Designing an antibody Fv against a bacterial DUF1330 domain-containing protein

An arginine stands out among the acidic and hydrophobic residues on the helical part of this site, which also takes in neighbouring strands. The target is a bacterial DUF1330 domain-containing protein, and the binder is an antibody Fv. Nothing here is measured: the structures are computed, and every outcome is inferred from them.

Target sequence: MTIKVIGLIQLNDLEAFEEYRSQVGDTVSLYQGKILSRGSFNTFLWNELKCDSFSAFVELEFPDLEHSESWANSPEYQNLLAIRSKAMKLTLFSVSV

Starting design: VH: QVQLVQSGAEVKKPGASVKVSCKAFGYTFNIPTIHWVRQAPGQGLEWVGWINLLTGNTNYAQKFQGRVTMTRDTSISTAYMELSRLRSDDTAVYYCARGRIGSVAFAIWGQGTMVTVSS VL: DIQMTQSPSSVSASVGDRVTIACRASESIMFYLNWYQQRPGKAPQLLIYAAKLLQSGVPSRFSGSGSGTDFTLTINSLQPEDFATYYCQQDFNENLTFGGGTKLEIK

This is the structural model for those sequences.
Amino acid sequence: MTIKVIGLIQLNDLEAFEEYRSQVGDTVSLYQGKILSRGSFNTFLWNELKCDSFSAFVELEFPDLEHSESWANSPEYQNLLAIRSKAMKLTLFSVSV
Amino acid sequence: QVQLVQSGAEVKKPGASVKVSCKAFGYTFNIPTIHWVRQAPGQGLEWVGWINLLTGNTNYAQKFQGRVTMTRDTSISTAYMELSRLRSDDTAVYYCARGRIGSVAFAIWGQGTMVTVSS
Amino acid sequence: DIQMTQSPSSVSASVGDRVTIACRASESIMFYLNWYQQRPGKAPQLLIYAAKLLQSGVPSRFSGSGSGTDFTLTINSLQPEDFATYYCQQDFNENLTFGGGTKLEIK
Repeated sequence: MTIKVIGLIQLNDLEAFEEYRSQVGDTVSLYQGKILSRGSFNTFLWNELKCDSFSAFVELEFPDLEHSESWANSPEYQNLLAIRSKAMKLTLFSVSV
Repeated sequence: QVQLVQSGAEVKKPGASVKVSCKAFGYTFNIPTIHWVRQAPGQGLEWVGWINLLTGNTNYAQKFQGRVTMTRDTSISTAYMELSRLRSDDTAVYYCARGRIGSVAFAIWGQGTMVTVSS
Repeated sequence: DIQMTQSPSSVSASVGDRVTIACRASESIMFYLNWYQQRPGKAPQLLIYAAKLLQSGVPSRFSGSGSGTDFTLTINSLQPEDFATYYCQQDFNENLTFGGGTKLEIK
């Protein structure tokens, strides 16, 4: 079972985001993940879950849940949390496919 | 002080292969991806692909799939690009380039390696 | 692949002029657009990244704007060293592409 990790991004600071993104891809790769896609928010067709607004999304893929959790808790990724917090508000969640 | 230094000019016949090197100086592994970009005489820039010096992972532009191979030697911080089955329209300057902390855009470029393919 | 189209392919201008160069992507690339300057016989140099952020050391007469599919590089008060070729490039996905270039020539 592969794991998708979905990020919903409310972008706050473009320069901080570029600093984060210049480094995050390598952390994902170290834990056997890939960045599959990204995009911009268009509109809610429905919003019954009352999701807050966001401006962008990212889709990652990992071989299994253990790899995704190891990445999220990794020293490599954790070292980026300060710049990430400056750059954006982020919801990350995983799903099985 | 980050630098990328490339190997010297090459002259090859059609059908041969060429291997260009790009050595990274004065920088940490924090941004380990090296891109290759070529430019035919009088023409624009064309992305060839990238290699990650830490993992060895690669991604090639579709035009070069099957003809390009990128490798690395982490002990000397060097990326290599090998292009096979050369044609005259592969004549170009081949650049290596990379980003920096703060931007994935190509802030740092090698000096370029002229590869001439002629019979 | 995402196609990047630059216009014009060349422009003649005088020192002191204001010049704009356009770049259009075949699909939305959000703000993932970079601009490079290349002087004859030299490697390209980064000017602008993320559509509008100025690379360190680049004069403030350079600016970038746009998002989505339509982008502009503006050079205010041209200097002699600005006569060069300019390229846009997207890094939205893993398959990077450059625009065809815009040559800026002295009038």

Binder residues are marked HC (heavy chain) or LC (light chain), unmarked residues belong to the target, and numbering runs sequentially along each chain. The arginine is R21, which starts out paired with LC D91.

1. What happens with HC N57Q/G102D/S103G and LC L53F? The HC G102 backbone hydrogen-bonds to S22, LC L53 rests against L14 and E15, HC N57 grazes S29, and HC S103 grazes E18 and S22. The result is a large predicted loss, with no reliable pose. Aspartate may fit poorly near E18 and E19, but no mutation is tested alone.

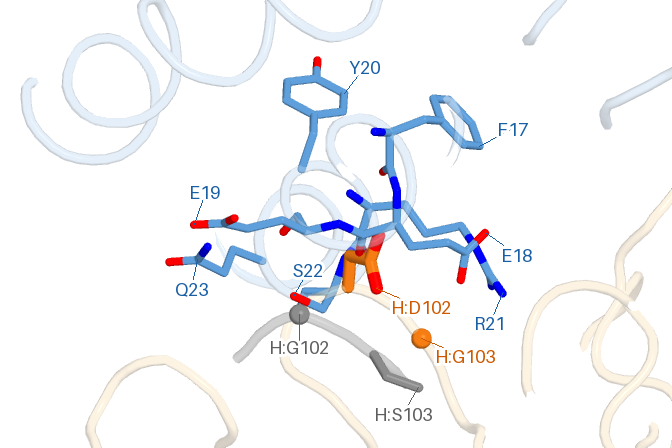
HC G102D/S103G overlaid on the earlier pose near E18, E19 and S22, with old side chains gray, new ones orange and target residues blue. The close-ups each come from a single predicted structure, whose polar contacts are dashed; the discussion ignores those that don't recur across predictions.

2. How does HC N30T/R100T fare? The old residues only brush D26 and S22, respectively. A large predicted gain makes this the best design so far. Neither threonine makes much contact, but HC I101 now meets Q23 and takes over from HC G102 in bonding to S22 through its backbone. Removing the bulky arginine may let the loop settle differently, though either mutation could be responsible.

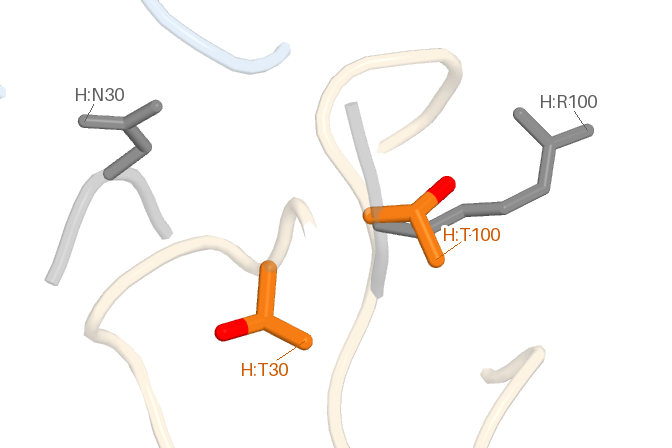
HC N30T/R100T, with the old binder overlaid on the new pose and no target residue close enough to draw.

3. What follows from HC T100G/S103T? HC T100 lies lightly against S22, and HC S103 hydrogen-bonds to E18. The pair gives a predicted loss and is dropped. The E18 bond disappears, as do the HC I101 contacts with S22 and Q23. Glycine may make the loop too flexible to hold these in place.

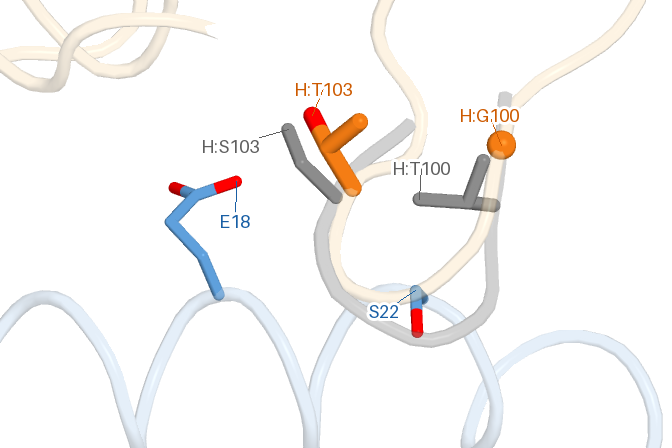
HC T100G/S103T beside E18 and S22.

4. What about HC L54K/T55V/S103T/V104P? The first two positions have no stable contact, while HC S103 bonds to E18 and HC V104 leans on S22. This brings a predicted gain, and all four are kept. HC K54 reaches L30, HC V55 covers S29 and L30, HC T103 retains the E18 bond, and HC P104 meets R21 and S22. Added hydrophobic contact and a stiffer loop are both plausible reasons.

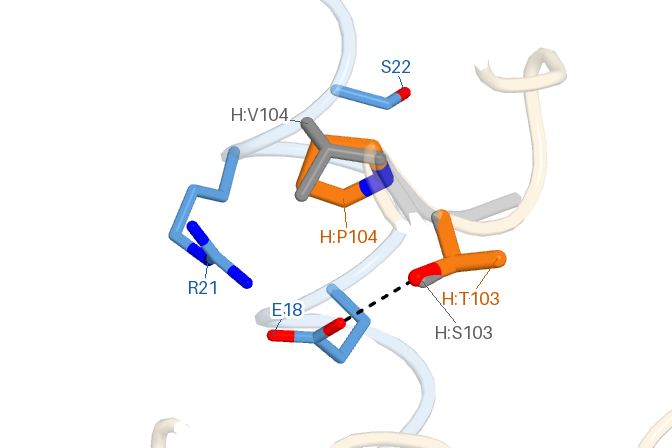
HC S103T/V104P with E18, R21 and S22.

5. How does the design respond to HC P32A/P104M and LC F92Y? HC P32 sits against D26 and HC P104 against R21 and S22, while LC F92 contacts R38 and bonds to it through the backbone. The predicted loss is large, leaving no dependable pose. Removing two prolines may loosen the loops, or the added hydroxyl may fit badly near R38.

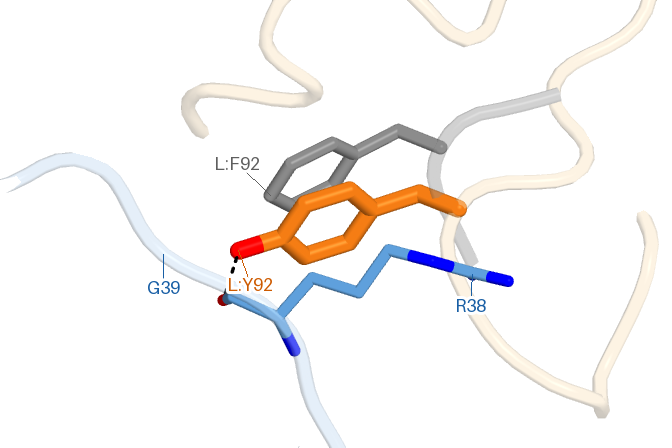
LC F92Y beside R38 and G39.

6. What do HC P32N and LC Q55H/N93M do? HC P32 rests on D26, LC Q55 has no lasting contact, and LC N93 skims R38. They yield a predicted gain and join the best design so far. HC N32 adds side-chain and backbone hydrogen bonds to D26, LC M93 settles against S37, and LC H55 stays unengaged. An amide suits an aspartate partner, but the methionine contact could also explain the gain.

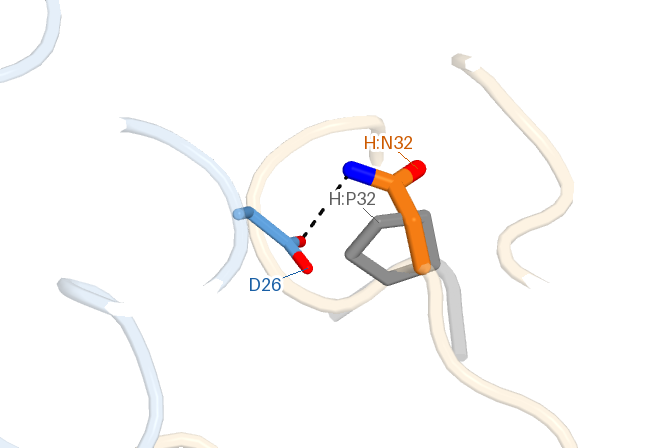
HC P32N next to D26.

7. What comes of HC T33S and LC F31L/Y32F? HC T33 grazes D26, LC F31 covers L11, L14 and F17, and LC Y32 contacts F17, R21 and R38, hydrogen-bonding to the last. A large predicted loss follows, and the binder cannot be placed reliably. Leucine may cover the hydrophobic patch less well, and phenylalanine lacks a polar group to offer R38.

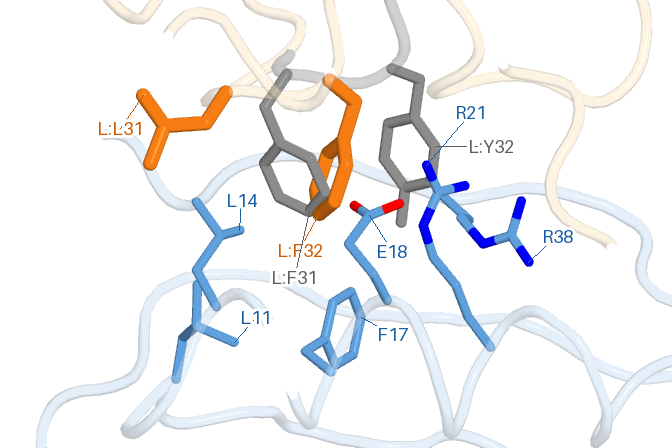
LC F31L/Y32F among L11, L14, F17, R21 and R38.

8. Where do HC V55S and LC D91A/E94I lead? HC V55 lies against S29 and L30, LC D91 forms the salt bridge with R21, and LC E94 just reaches I35. They lead to a large predicted loss without a trustworthy pose. Depriving R21 of its countercharge is a likely cause, though reduced hydrophobic contact at L30 may contribute.

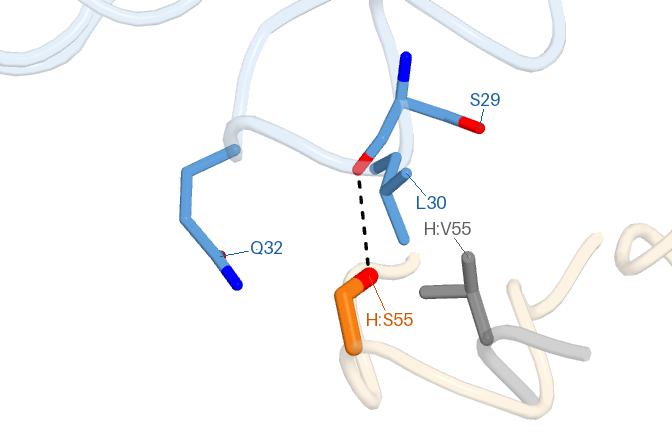
HC V55S near S29, L30 and Q32.

9. What is the effect of HC T103N and LC Y32D/Y49H? HC T103 bonds to E18, LC Y49 rests on it, and LC Y32 spans F17, R21 and R38. The effect is a predicted loss. LC D32 forms salt bridges with both arginines but sits near the like-charged E18, which now bonds to LC H49 instead of the heavy chain's position 103. LC F31 loses contact with L11 and L14. Repulsion and lost packing probably outweigh the new bridges.

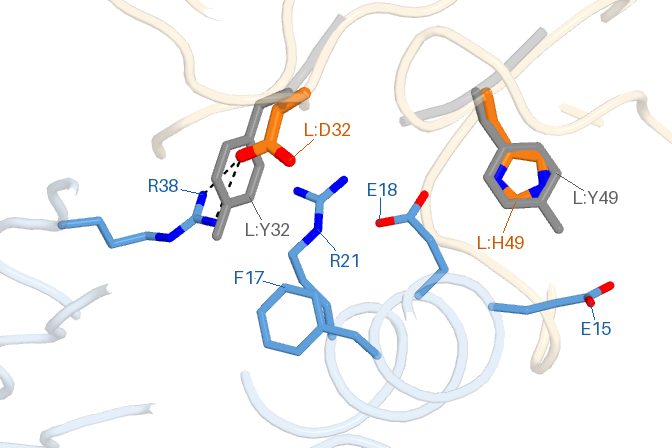
LC Y32D/Y49H with F17, E18, R21 and R38.

10. How do HC I31P/I101V and LC Y32F/K52D turn out? HC I31 touches S22, HC I101 engages E19, S22 and Q23, LC Y32 bonds to R38, and LC K52 lies on L14. The predicted loss is large, with no credible pose to inspect. LC Y32F also appears in trial 7, hinting that the hydroxyl matters, but other mutations accompany it both times.

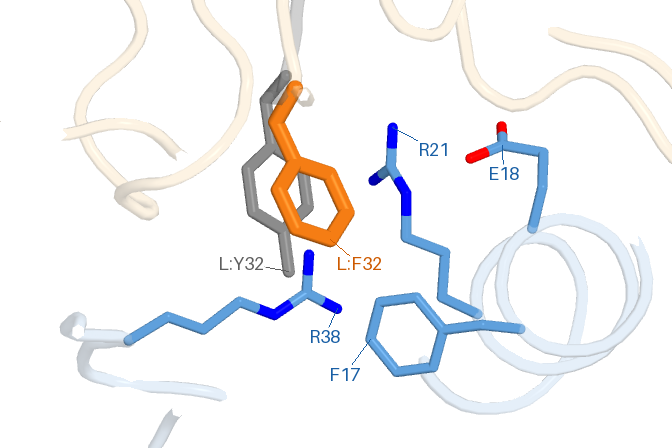
LC Y32F amid F17, E18, R21 and R38.

11. What if the mutations are HC N32F/N57K and LC M30Q? HC N32 bonds to D26, HC N57 brushes S29, and LC M30 lies across G39 and S40. They produce a large predicted loss and an uncertain pose. A bulky ring may crowd D26, and glutamine may suit the strand surface less well than methionine.

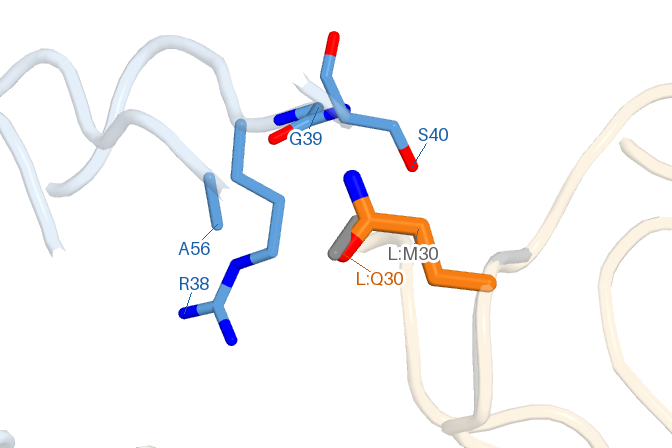
LC M30Q overlaid on the earlier pose near G39, S40 and A56.

12. What results from HC V55A/T103K and LC K52W? HC V55 covers S29 and L30, HC T103 bonds to E18, and LC K52 contacts L14. The outcome is a large predicted loss. HC A55 keeps only L30, HC K103 merely skims E18 and S22, and LC W52 has no stable contact. HC T100, HC I101 and HC G102 lose their previous backbone bonds, suggesting that the long lysine disturbs their loop.

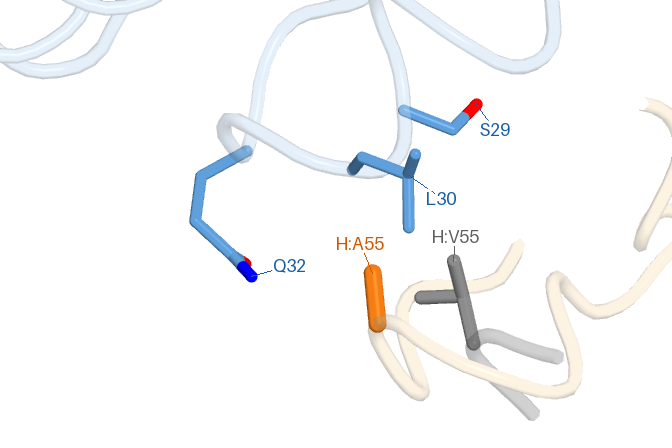
HC V55A near S29, L30 and Q32.

13. How do HC I34L/N57D/G99P and LC M93T compare? HC I34 and HC G99 have no regular target partner, HC N57 grazes S29, and LC M93 rests on S37. The prediction is essentially unchanged, so they are not kept. HC D57 gains a hydrogen bond to S29, while LC T93 gives up S37. These and shifts elsewhere may cancel out.

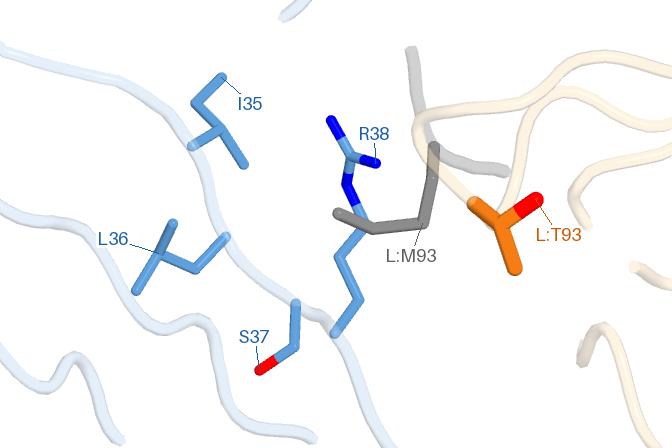
LC M93T alongside I35, L36, S37 and R38.

14. What happens with HC I101T and LC M93S? HC I101 lies against E19 and Q23 with a backbone bond to S22, and LC M93 contacts S37. A large predicted loss results. HC T101 only rests on S22, LC S93 disengages, and HC N32 loses part of its hold on D26. Since trial 13 tolerates replacing the methionine, losing the isoleucine's nonpolar bulk seems the likelier cause.

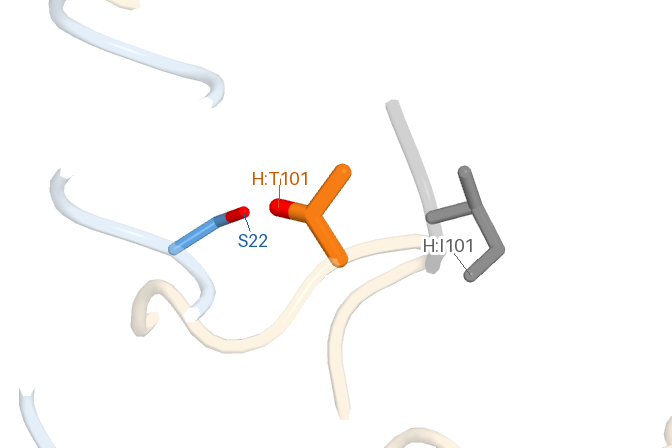
HC I101T beside S22, with the old binder overlaid on the new pose.

15. And what of HC N32P/V55I and LC K52I? HC N32 bonds to D26, HC V55 covers S29 and L30, and LC K52 touches L14. The prediction stays about level, and the best design so far stands. Each new residue keeps the same partners, although proline gives up the D26 hydrogen bonds. Those bonds may be dispensable, or the isoleucines may compensate.

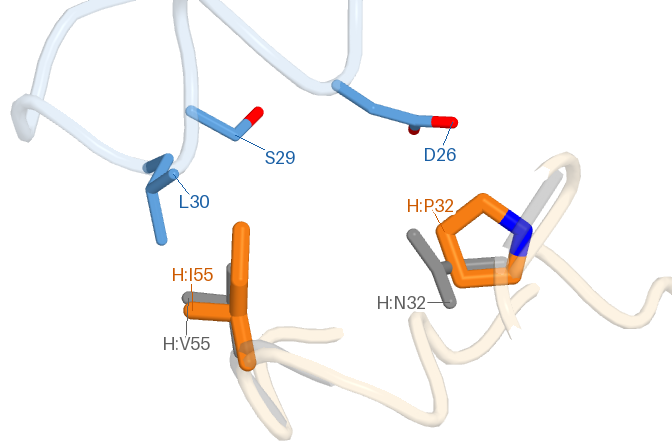
HC N32P/V55I with D26, S29 and L30.

The overall best design comes from trial 6 and carries HC N30T/P32N/L54K/T55V/R100T/S103T/V104P and LC Q55H/N93M. It shows a large predicted gain over the start, with a confidently modelled interface.

Final design: VH: QVQLVQSGAEVKKPGASVKVSCKAFGYTFTINTIHWVRQAPGQGLEWVGWINLKVGNTNYAQKFQGRVTMTRDTSISTAYMELSRLRSDDTAVYYCARGTIGTPAFAIWGQGTMVTVSS VL: DIQMTQSPSSVSASVGDRVTIACRASESIMFYLNWYQQRPGKAPQLLIYAAKLLHSGVPSRFSGSGSGTDFTLTINSLQPEDFATYYCQQDFMENLTFGGGTKLEIK

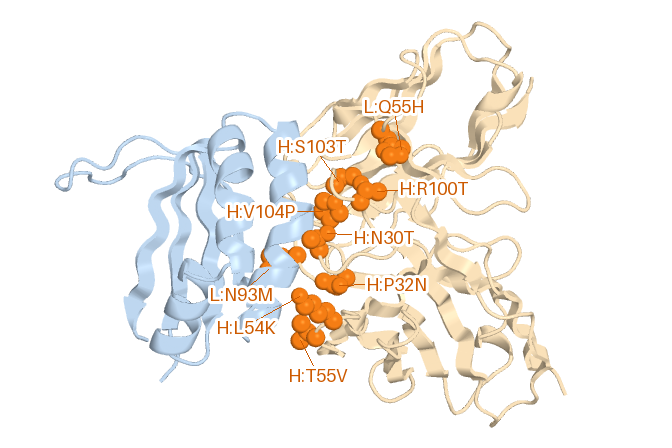
The final complex, with the target pale blue, the binder pale orange and side chains that differ from the start as orange spheres.

What does this target want from a binder? On the light chain, the predictions favor aromatic LC F31 over L11, L14 and F17, hydroxyl-bearing LC Y32 against R21 and R38, and acidic LC D91 opposite R21. Hydrophobic LC M30 and LC F92 cover the strand surface.

On the heavy chain, they favor a loop whose backbone bonds to E19 and S22, with compact HC T100, hydrophobic HC I101, tiny HC G102, a small hydroxyl at HC 103 for E18, and rigid HC P104. Valine or isoleucine suits HC 55 beside L30, and asparagine or proline suits HC 32 beside D26.

They disfavor variants that remove the acid facing R21, trade nonpolar packing for polar groups, or enlarge HC 102 or HC 103 beyond these small residues. Because every trial combines mutations, each single-position preference remains an inference.